# A helical minibinder against a bacterial C_GCAxxG_C_C family protein

The surface that the binder covers on this bacterial C_GCAxxG_C_C family protein is built mostly from helices. Alanines, glycines and larger aliphatic residues form a broad nonpolar patch, with acidic and basic side chains around its rim. The binder is a 78-residue minibinder of three helices.

Target sequence: MDLKDELVLKAATGFGGGVGGRGALCGIISGSVMVIGLKHGRGREDDMSVAINAYLRCSQLLDWFKQEFGSEMCSNLTGGVDFRDPEQLAKFYATGHEKCIEMAGKTAVKLAELLE

Starting binder sequence: GLSKKELKKLLELGWKIIQAFLMPDPKVLKILKEMDDNGKISKEELDELKEKVEEQQKKWDKEAKKFEEVVEKIEKKD

The predicted pose of the binder on its target:
């Protein structure tokens, strides 16, 4: 169990900082989408209807997130931090990520509701 | 579907993923100190930023407790 969780954590890495630190899709959304996929995802033995069901849950999450916070994009939510720059990242952790912490908490609650 | 215990583990994994993106790395304080050493921030700015890092850690701990409460409610409910 811990080894499989470690592989998932590694696989998630590239979504940080809005995908590779570029300020694109918020990592809170990406991480939540991965979890939806772990419960509802299409495996090798599943047909398309499984994937479509997972898409619907991801769409619900995304619609809720955009309505709640105004955007799905990290750059819009953070004001354009370049997470690939160690000094900007350090200042972000010191001053700018409080909104992201709040968004993470609210999104975790919404994710729990969507998964039951 | 999933049992409530399995759902709890999935939600906890999701929290760990999000935490990995947002939790301050211990290196943050080292980087801030290097910026002071290089003249990019003042000593006063360094001290202020270190206090803010502690405040953000406390805020994260508060949100983590709220999440734990949500997960515990799911285990209790049908």
């Amino acid at each position: 169990m811990d080894l499989k969780d470690e592989l998932v954590l590694k696989a998630a890495t590239g979504f940080g900082g809005g995908v590779g630190g570029r300020g694109a899709l918020c990592g809170i959304i990406s991480g939540s989408v991965m979890v939806i996929g772990l419960k509802h995802g299409r495996g090798r033995e599943d047909d398309m209807s499984v994937a479509i069901n997972a898409y619907l849950r991801c769409s619900q999450l995304l619609d809720w997130f955009k309505q709640e916070f105004g955007s799905e994009m990290c750059s819009n939510l953070t004001g354009g931090v370049d997470f690939r720059d160690p000094e900007q990242l350090a200042k972000f952790y010191a001053t700018g990520h409080e909104k992201c912490i709040e968004m993470a908490g609210k999104t975790a609650v919404k994710l729990a509701e969507l998964l039951e | 579907g999933l049992s409530k215990k399995e759902l709890k583990k999935l939600l906890e994994l999701g929290w760990k993923i999000i935490q990995a993106f947002l939790m301050p790395d211990p290196k943050v304080l080292k980087i801030l100190k290097e910026m002071d050493d290089n003249g990019k921030i003042s000593k006063e700015e360094l001290d202020e930023l270190k206090e803010k890092v502690e405040e953000q850690q406390k805020k994260w701990d508060k949100e983590a407790k709220k999440f734990e409460e949500v997960v515990e409610k799911i285990e209790k409910k049908d």

All structures and outcomes here come from a computational model, so they are plausible predictions that no experiment has checked. Each trial mutates the binder and is compared with the incumbent, the best design so far. Its mutations are carried forward only if it ranks higher.

## Trial 1

Isoleucine 17 to valine, lysine 40 to glutamate, glutamine 56 to tyrosine and phenylalanine 67 to aspartate give a design that ranks much lower. The model cannot place it reliably, so only the old contacts offer clues. Binder Lys40 pairs with target Glu87, which a glutamate would repel, and Phe67 covers target Ala108, a poor neighbor for a charge. Valine could also loosen the fit against target Leu9 and Ala12, and tyrosine could crowd target His97.

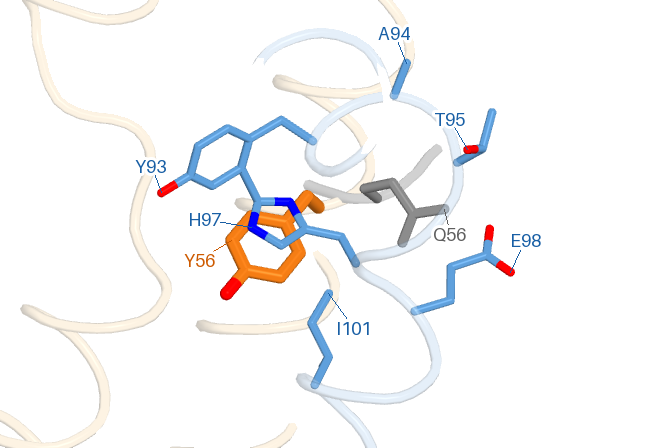
Glutamine 56 to tyrosine near target His97, Glu98 and Ile101, with the old side chain gray, the new one orange and target residues blue. Throughout, dashed lines are the polar contacts of just the one model drawn; the description keeps to bonds found in a majority of the models.

## Trial 2

With leucine 2 to phenylalanine, leucine 13 to glutamate and lysine 59 to glutamate, the design ranks lower. Phe2 keeps the contact with target Lys39. Both new glutamates, however, land beside acids: Glu13 near target Asp5, and Glu59 near target Glu98. Repulsion is a likely cost, as is losing the leucine's contact with target Val8.

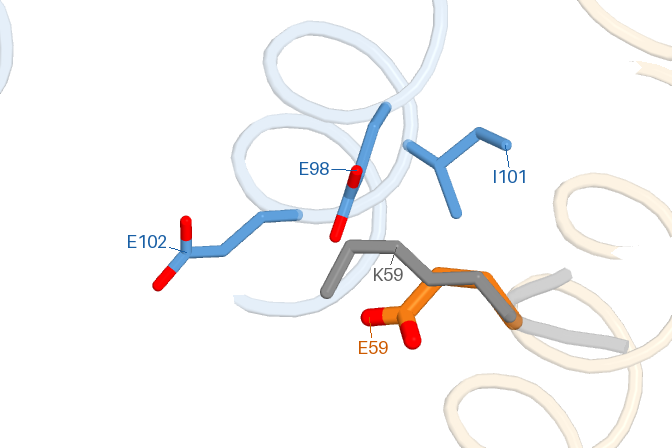
Lysine 59 to glutamate, with target Glu98, Ile101 and Glu102.

## Trial 3

Lysine 16 to leucine, leucine 32 to valine and phenylalanine 67 to leucine also rank lower. Leu16 gains nonpolar contact with target Met1 and Leu9, and Leu67 still meets target Ala108. The shorter Val32 in helix 2 only grazes target Ala90, which may offset the gain.

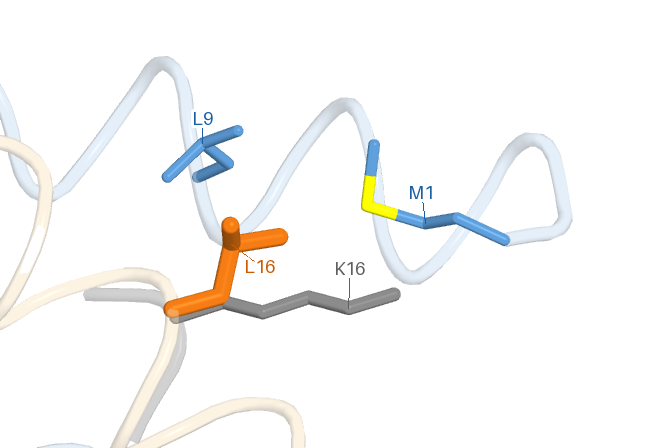
Lysine 16 to leucine, with target Met1 and Leu9.

## Trial 4

Isoleucine 18 to valine, leucine 22 to valine and lysine 52 to leucine leave the ranking about level, and the incumbent stays. Val18 preserves the contacts with target Ile28 and Ala104. Val22 retains target Ile28, Cys100 and the backbone hydrogen bond to His97, and adds Ile101. Position 52 remains peripheral. This central patch appears to tolerate smaller branched side chains.

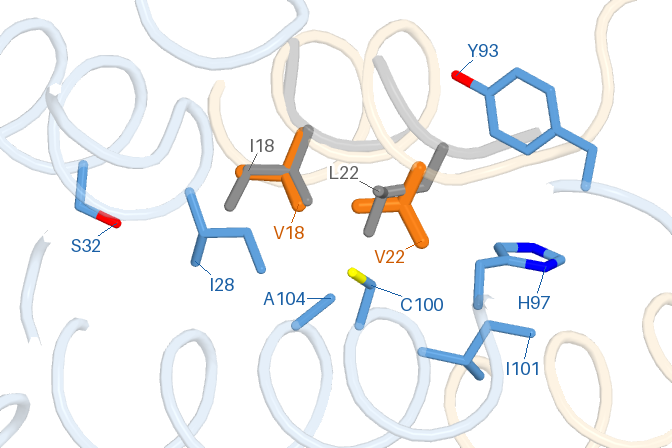
Leucine 22 to valine and isoleucine 18 to valine, with target Ile28, Cys100, Ile101 and Ala104.

## Trial 5

The ranking falls far lower after isoleucine 17 to arginine, phenylalanine 21 to alanine and leucine 32 to phenylalanine. No dependable complex emerges. In the incumbent, Phe21 lies across target Ala12, Phe15, Gly16 and Gly27, a space alanine could not fill. Arginine would bring charge against nonpolar target Leu9, and Phe32 would add bulk over Ala90. Any of these could contribute.

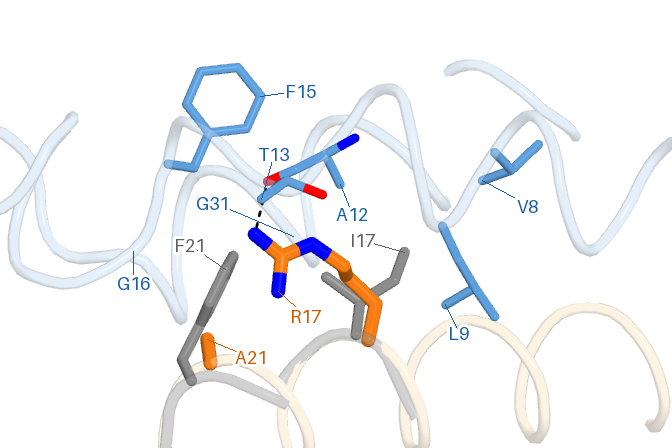
Isoleucine 17 to arginine and phenylalanine 21 to alanine, with target Leu9, Ala12, Phe15 and Gly16.

## Trial 6

Leucine 32 to isoleucine with isoleucine 74 to tryptophan ranks lower. Ile32 still meets target Ala90. Trp74, near the end of helix 3, reaches target Glu116, while binder Leu7 shifts from target Leu115 and Glu116 toward Lys39. The large ring may be displacing its neighbor.

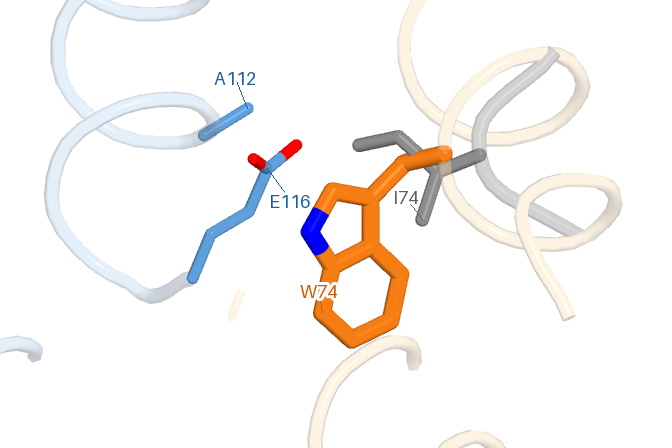
Isoleucine 74 to tryptophan, with target Ala112 and Glu116.

## Trial 7

Leucine 2 to glutamate, lysine 9 to arginine and glutamine 56 to serine rank higher, making a new incumbent. Where Lys9 has no stable partner, Arg9 forms a salt bridge with target Asp5, a plausible source of the gain. Glu2 lets go of target Lys39, and Ser56 largely withdraws from target His97, Glu98 and Ile101, so those contacts seem dispensable.

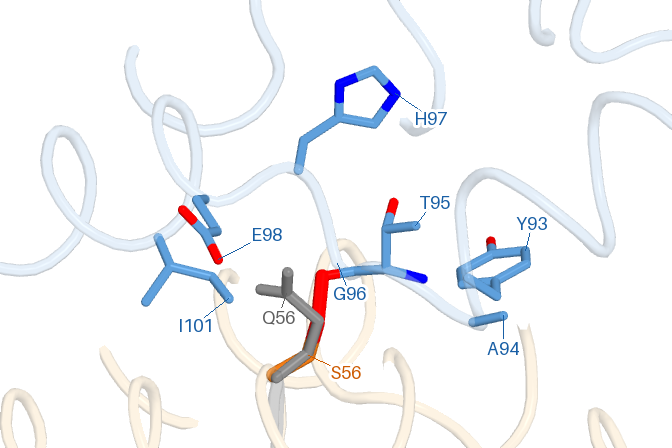
Glutamine 56 to serine, with target Tyr93, His97, Glu98 and Ile101.

## Trial 8

Lysine 52 to leucine and isoleucine 74 to valine rank much lower. Position 52 moves from target Thr95 to Ala94, and position 74 stays on the fringe near target Ala112. Such small shifts do not explain the drop, especially as Leu52 is tolerated in trial 4.

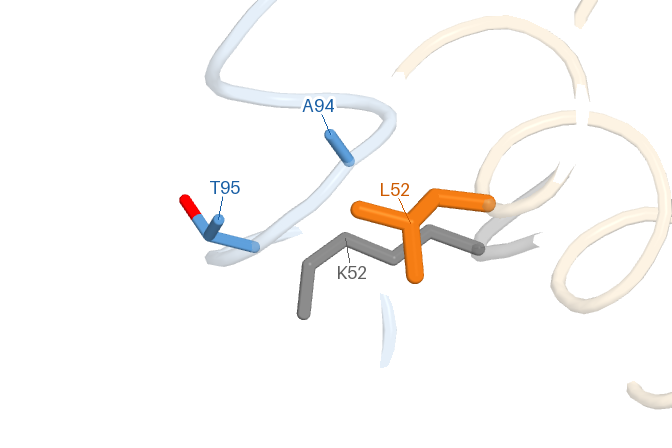
Lysine 52 to leucine, with target Ala94 and Thr95.

## Trial 9

A lower ranking follows alanine 20 to isoleucine and leucine 22 to phenylalanine. Both enlarge the interface: Ile20 meets target Leu9, and Phe22 extends to target Phe92 and His97. Meanwhile binder Ile17 slides from target Ala12 to Val8, suggesting that the added bulk shifts helix 1.

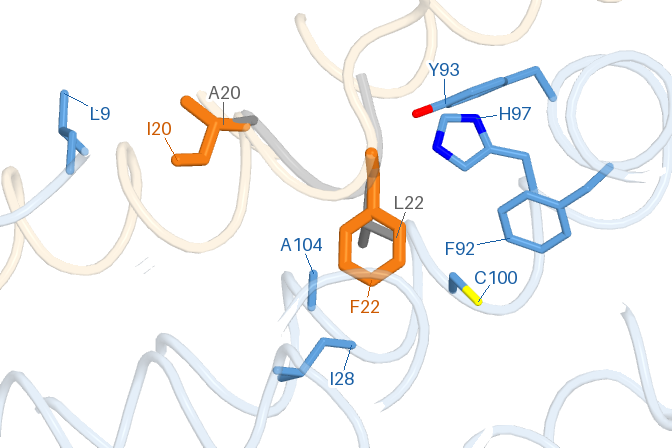
Leucine 22 to phenylalanine and alanine 20 to isoleucine, with target Leu9, Ile28, Phe92 and His97.

## Trial 10

Leucine 13 to phenylalanine, phenylalanine 21 to leucine and phenylalanine 67 to serine rank far lower. Phe13 spreads onto target Met1, Leu9 and Leu38, but binder Ile17 loses Leu9 and Ala12. Leu21 reaches target Thr13 but leaves Gly16, and Ser67 scarcely reaches target Ala108. Glycine exposes a flat stretch of backbone, which a ring probably covers better than a leucine can.

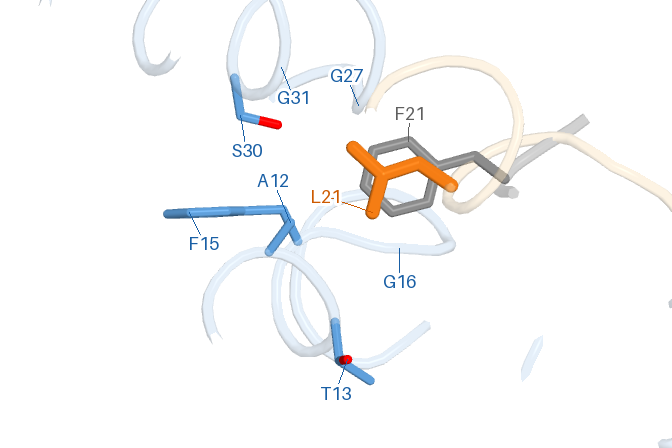
Phenylalanine 21 to leucine, with target Ala12, Phe15, Gly16 and Gly27.

## Trial 11

Changing leucine 7 to arginine and methionine 35 to arginine ranks the design lower. Arg7 keeps target Leu115 but loses Lys39 and Glu116, and Arg35 moves from target Glu87 to Pro86. Neither forms a salt bridge despite the nearby acids, so nonpolar contact is apparently given up for little return.

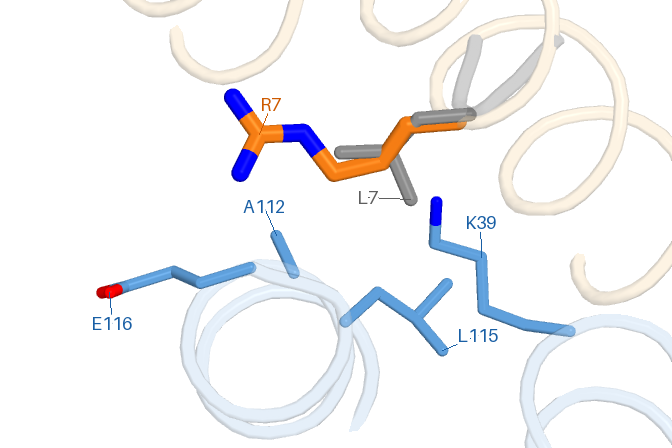
Leucine 7 to arginine, with target Lys39, Leu115 and Glu116.

## Trial 12

Lysine 16 to alanine, leucine 22 to glycine, lysine 40 to arginine and valine 70 to isoleucine together rank much lower. Arg40 makes a salt bridge with target Glu87, but Ala16 and Ile70 loosen their contacts with target Met1 and Val109, respectively. Gly22 abandons target Ile28 and Cys100, probably leaving a central cavity and destabilizing the end of helix 1.

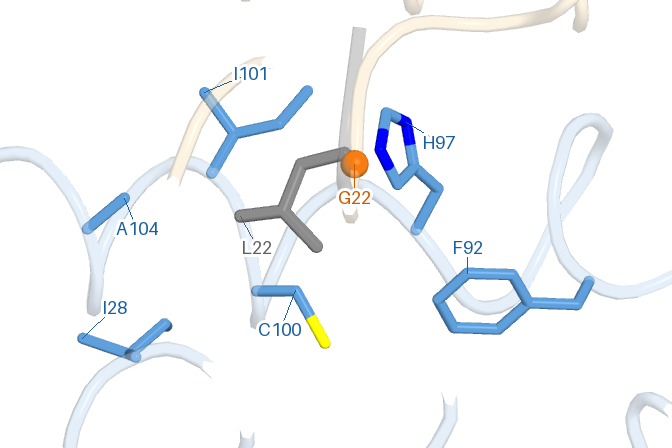
Leucine 22 to glycine, with target Ile28, His97 and Cys100.

## Trial 13

Leucine 22 to valine and valine 53 to leucine rank higher and are carried forward. Val22 keeps target Ile28 and Cys100, adds Ile101, and makes a backbone hydrogen bond to His97. The longer Leu53 reaches target Tyr93 instead of Ala94. Since Val22 also appears in the level result of trial 4, the gain may depend on Leu53 or on the combination.

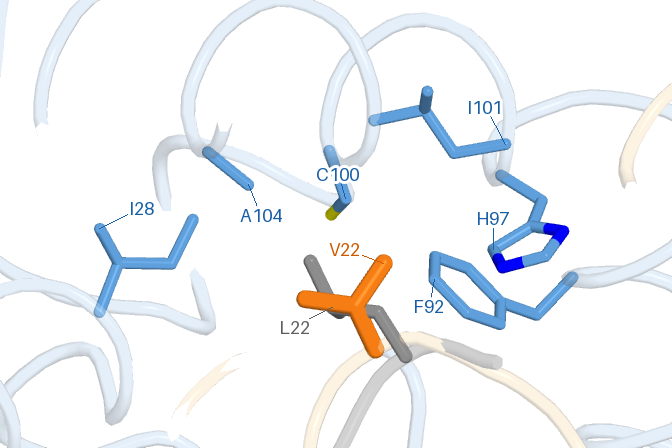
Leucine 22 to valine, with target Ile28, His97, Cys100 and Ile101.

## Trial 14

The set of leucine 7 to isoleucine, leucine 13 to methionine, valine 28 to leucine and phenylalanine 67 to methionine ranks lower. Met13 and Leu28 retain their partners, while Ile7 loses target Lys39. Met67 makes only glancing contact with target Ala108. A flexible chain may cover that alanine poorly, though these conservative mutations cannot be judged separately.

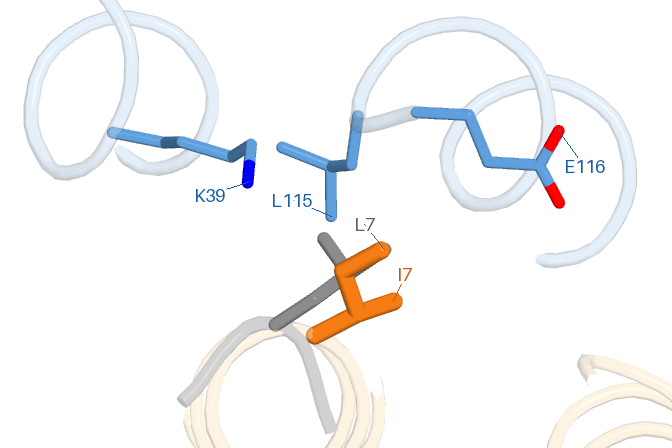
Leucine 7 to isoleucine, with target Lys39, Leu115 and Glu116.

## Trial 15

Glutamate 55 to lysine, glutamate 63 to alanine and valine 70 to isoleucine rank lower. Lys55 removes a like charge beside target Glu98 but forms no salt bridge, and Ile70 still meets target Val109. Ala63 no longer reaches target Gly105, so helix 3 may need a longer side chain here.

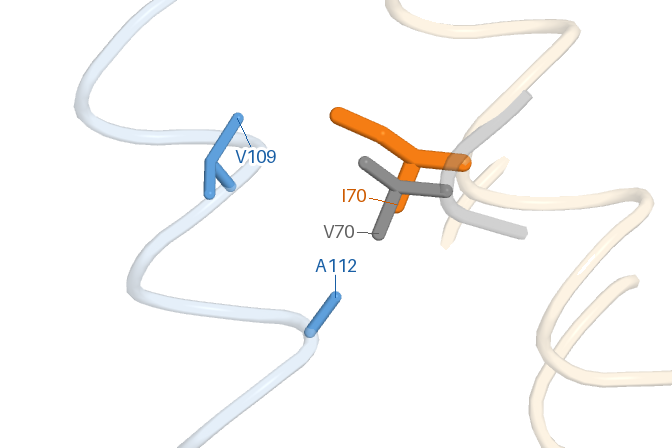
Valine 70 to isoleucine, with target Val109 and Ala112.

## Trial 16

Glycine 1 to serine, alanine 20 to glutamine and phenylalanine 67 to valine rank about the same as the incumbent, which is retained. Ser1 stays clear of the target. Gln20 forms hydrogen bonds to target Thr13 and the backbone of Leu9, perhaps merely replacing bonds to water. Val67 keeps contact with target Ala108, so a ring seems optional there.

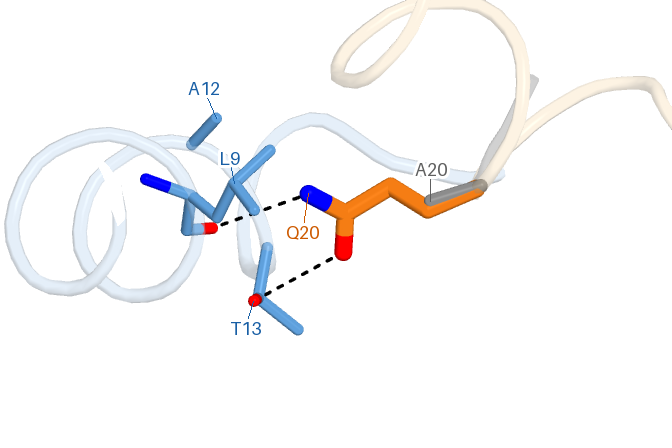
Alanine 20 to glutamine, with target Leu9, Ala12 and Thr13.

## Trial 17

With glycine 14 to phenylalanine and lysine 77 to arginine, the design ranks lower. Phe14 inserts among target Gly31, Ser32, Thr107, Ala108 and Leu111, but binder Ile18 loses target Ala104 and Val22 loses Ile28. The ring may prop helix 1 away from the surface. Arg77 also forfeits the lysine's salt bridge to target Glu116.

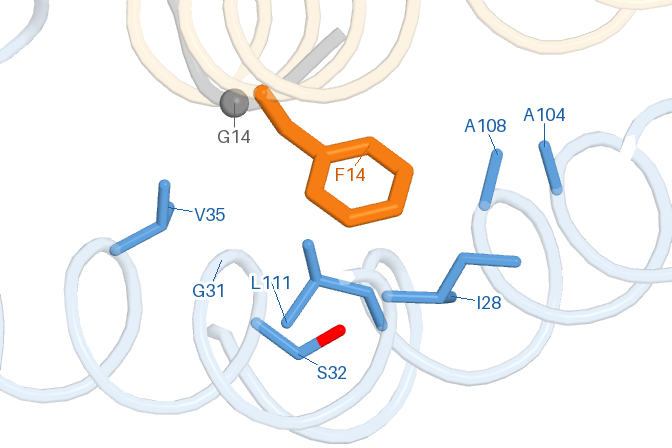
Glycine 14 to phenylalanine, with target Gly31, Ser32, Ala108 and Leu111.

## Trial 18

Leucine 11 to isoleucine, tryptophan 15 to arginine and lysine 52 to glutamate rank far lower. Ile11 trades target Leu111 for Leu115. Trp15 lies over target Gly105 and Ala108, whereas Arg15 finds no lasting contact, and Glu52 cannot keep the salt bridge to target Glu98. Losing the ring and the charge pair probably both matter.

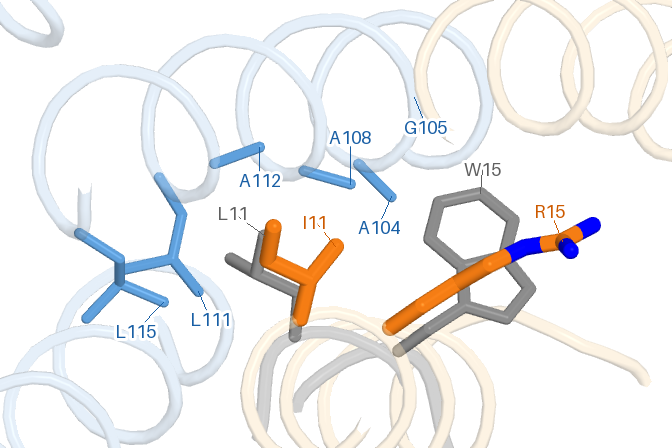
Leucine 11 to isoleucine and tryptophan 15 to arginine, with target Gly105, Ala108, Leu111 and Leu115.

## Trial 19

Leucine 7 to isoleucine, valine 28 to threonine, valine 70 to phenylalanine and isoleucine 74 to valine rank higher and are kept. Phe70 spans target Val109 and Ala112, while Val74 leaves the interface. Ile7 holds target Leu115 and Glu116, and Thr28 moves from target Tyr93 to Ala90. Ile7 and Val74 each appear in earlier, lower-ranked designs, making Phe70 an attractive but untested explanation.

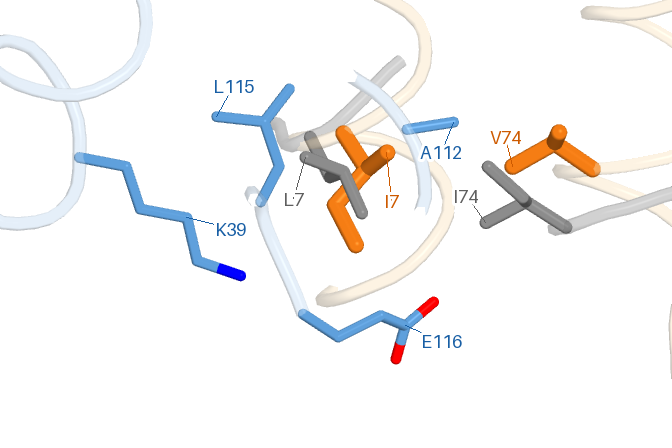
Leucine 7 to isoleucine and isoleucine 74 to valine, with target Lys39, Ala112, Leu115 and Glu116.

## The final design

The best design overall combines the mutations of trials 7, 13 and 19. It ranks far higher than the start, and its interface is predicted with confidence.

Final binder sequence: GESKKEIKRLLELGWKIIQAFVMPDPKTLKILKEMDDNGKISKEELDELKEKLEESQKKWDKEAKKFEEFVEKVEKKD

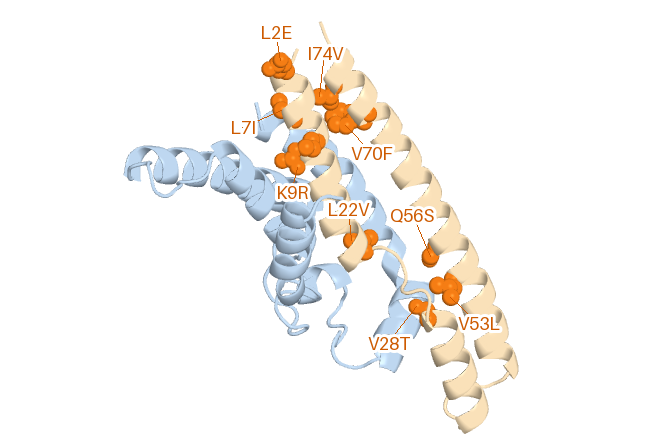
The final complex, with the target pale blue, the binder pale orange and side chains that differ from the start as orange spheres.

## What this target wants from a binder

Because the mutations come in groups, these preferences are inferences. The predictions favor a nonpolar face on helix 1, with aliphatic binder residues at 7, 10, 11, 13, 17 and 18. They favor rings over the target's glycines and alanines: binder Trp15 over Gly105 and Ala108, and Phe21 over Ala12, Gly16 and Gly27. Position 22 suits a modest branched side chain against target Ile28 and Cys100, and position 14 is best left small.

Helix 2 covers target Ala90 with Thr28, Ile31 and Leu32. On helix 3, the predictions favor Leu53 against target Tyr93, Phe70 over Val109 and Ala112, and phenylalanine or valine at 67. At the rim they favor complementary charges: binder Arg9, Lys40, Glu45 and Lys59 pair with target Asp5, Glu87, Lys91 and Glu98, respectively.

They disfavor acids facing the target's acids, charges on the nonpolar patch, stripping the side chain from position 21 or 22, and bulk that gains contacts by displacing its neighbors.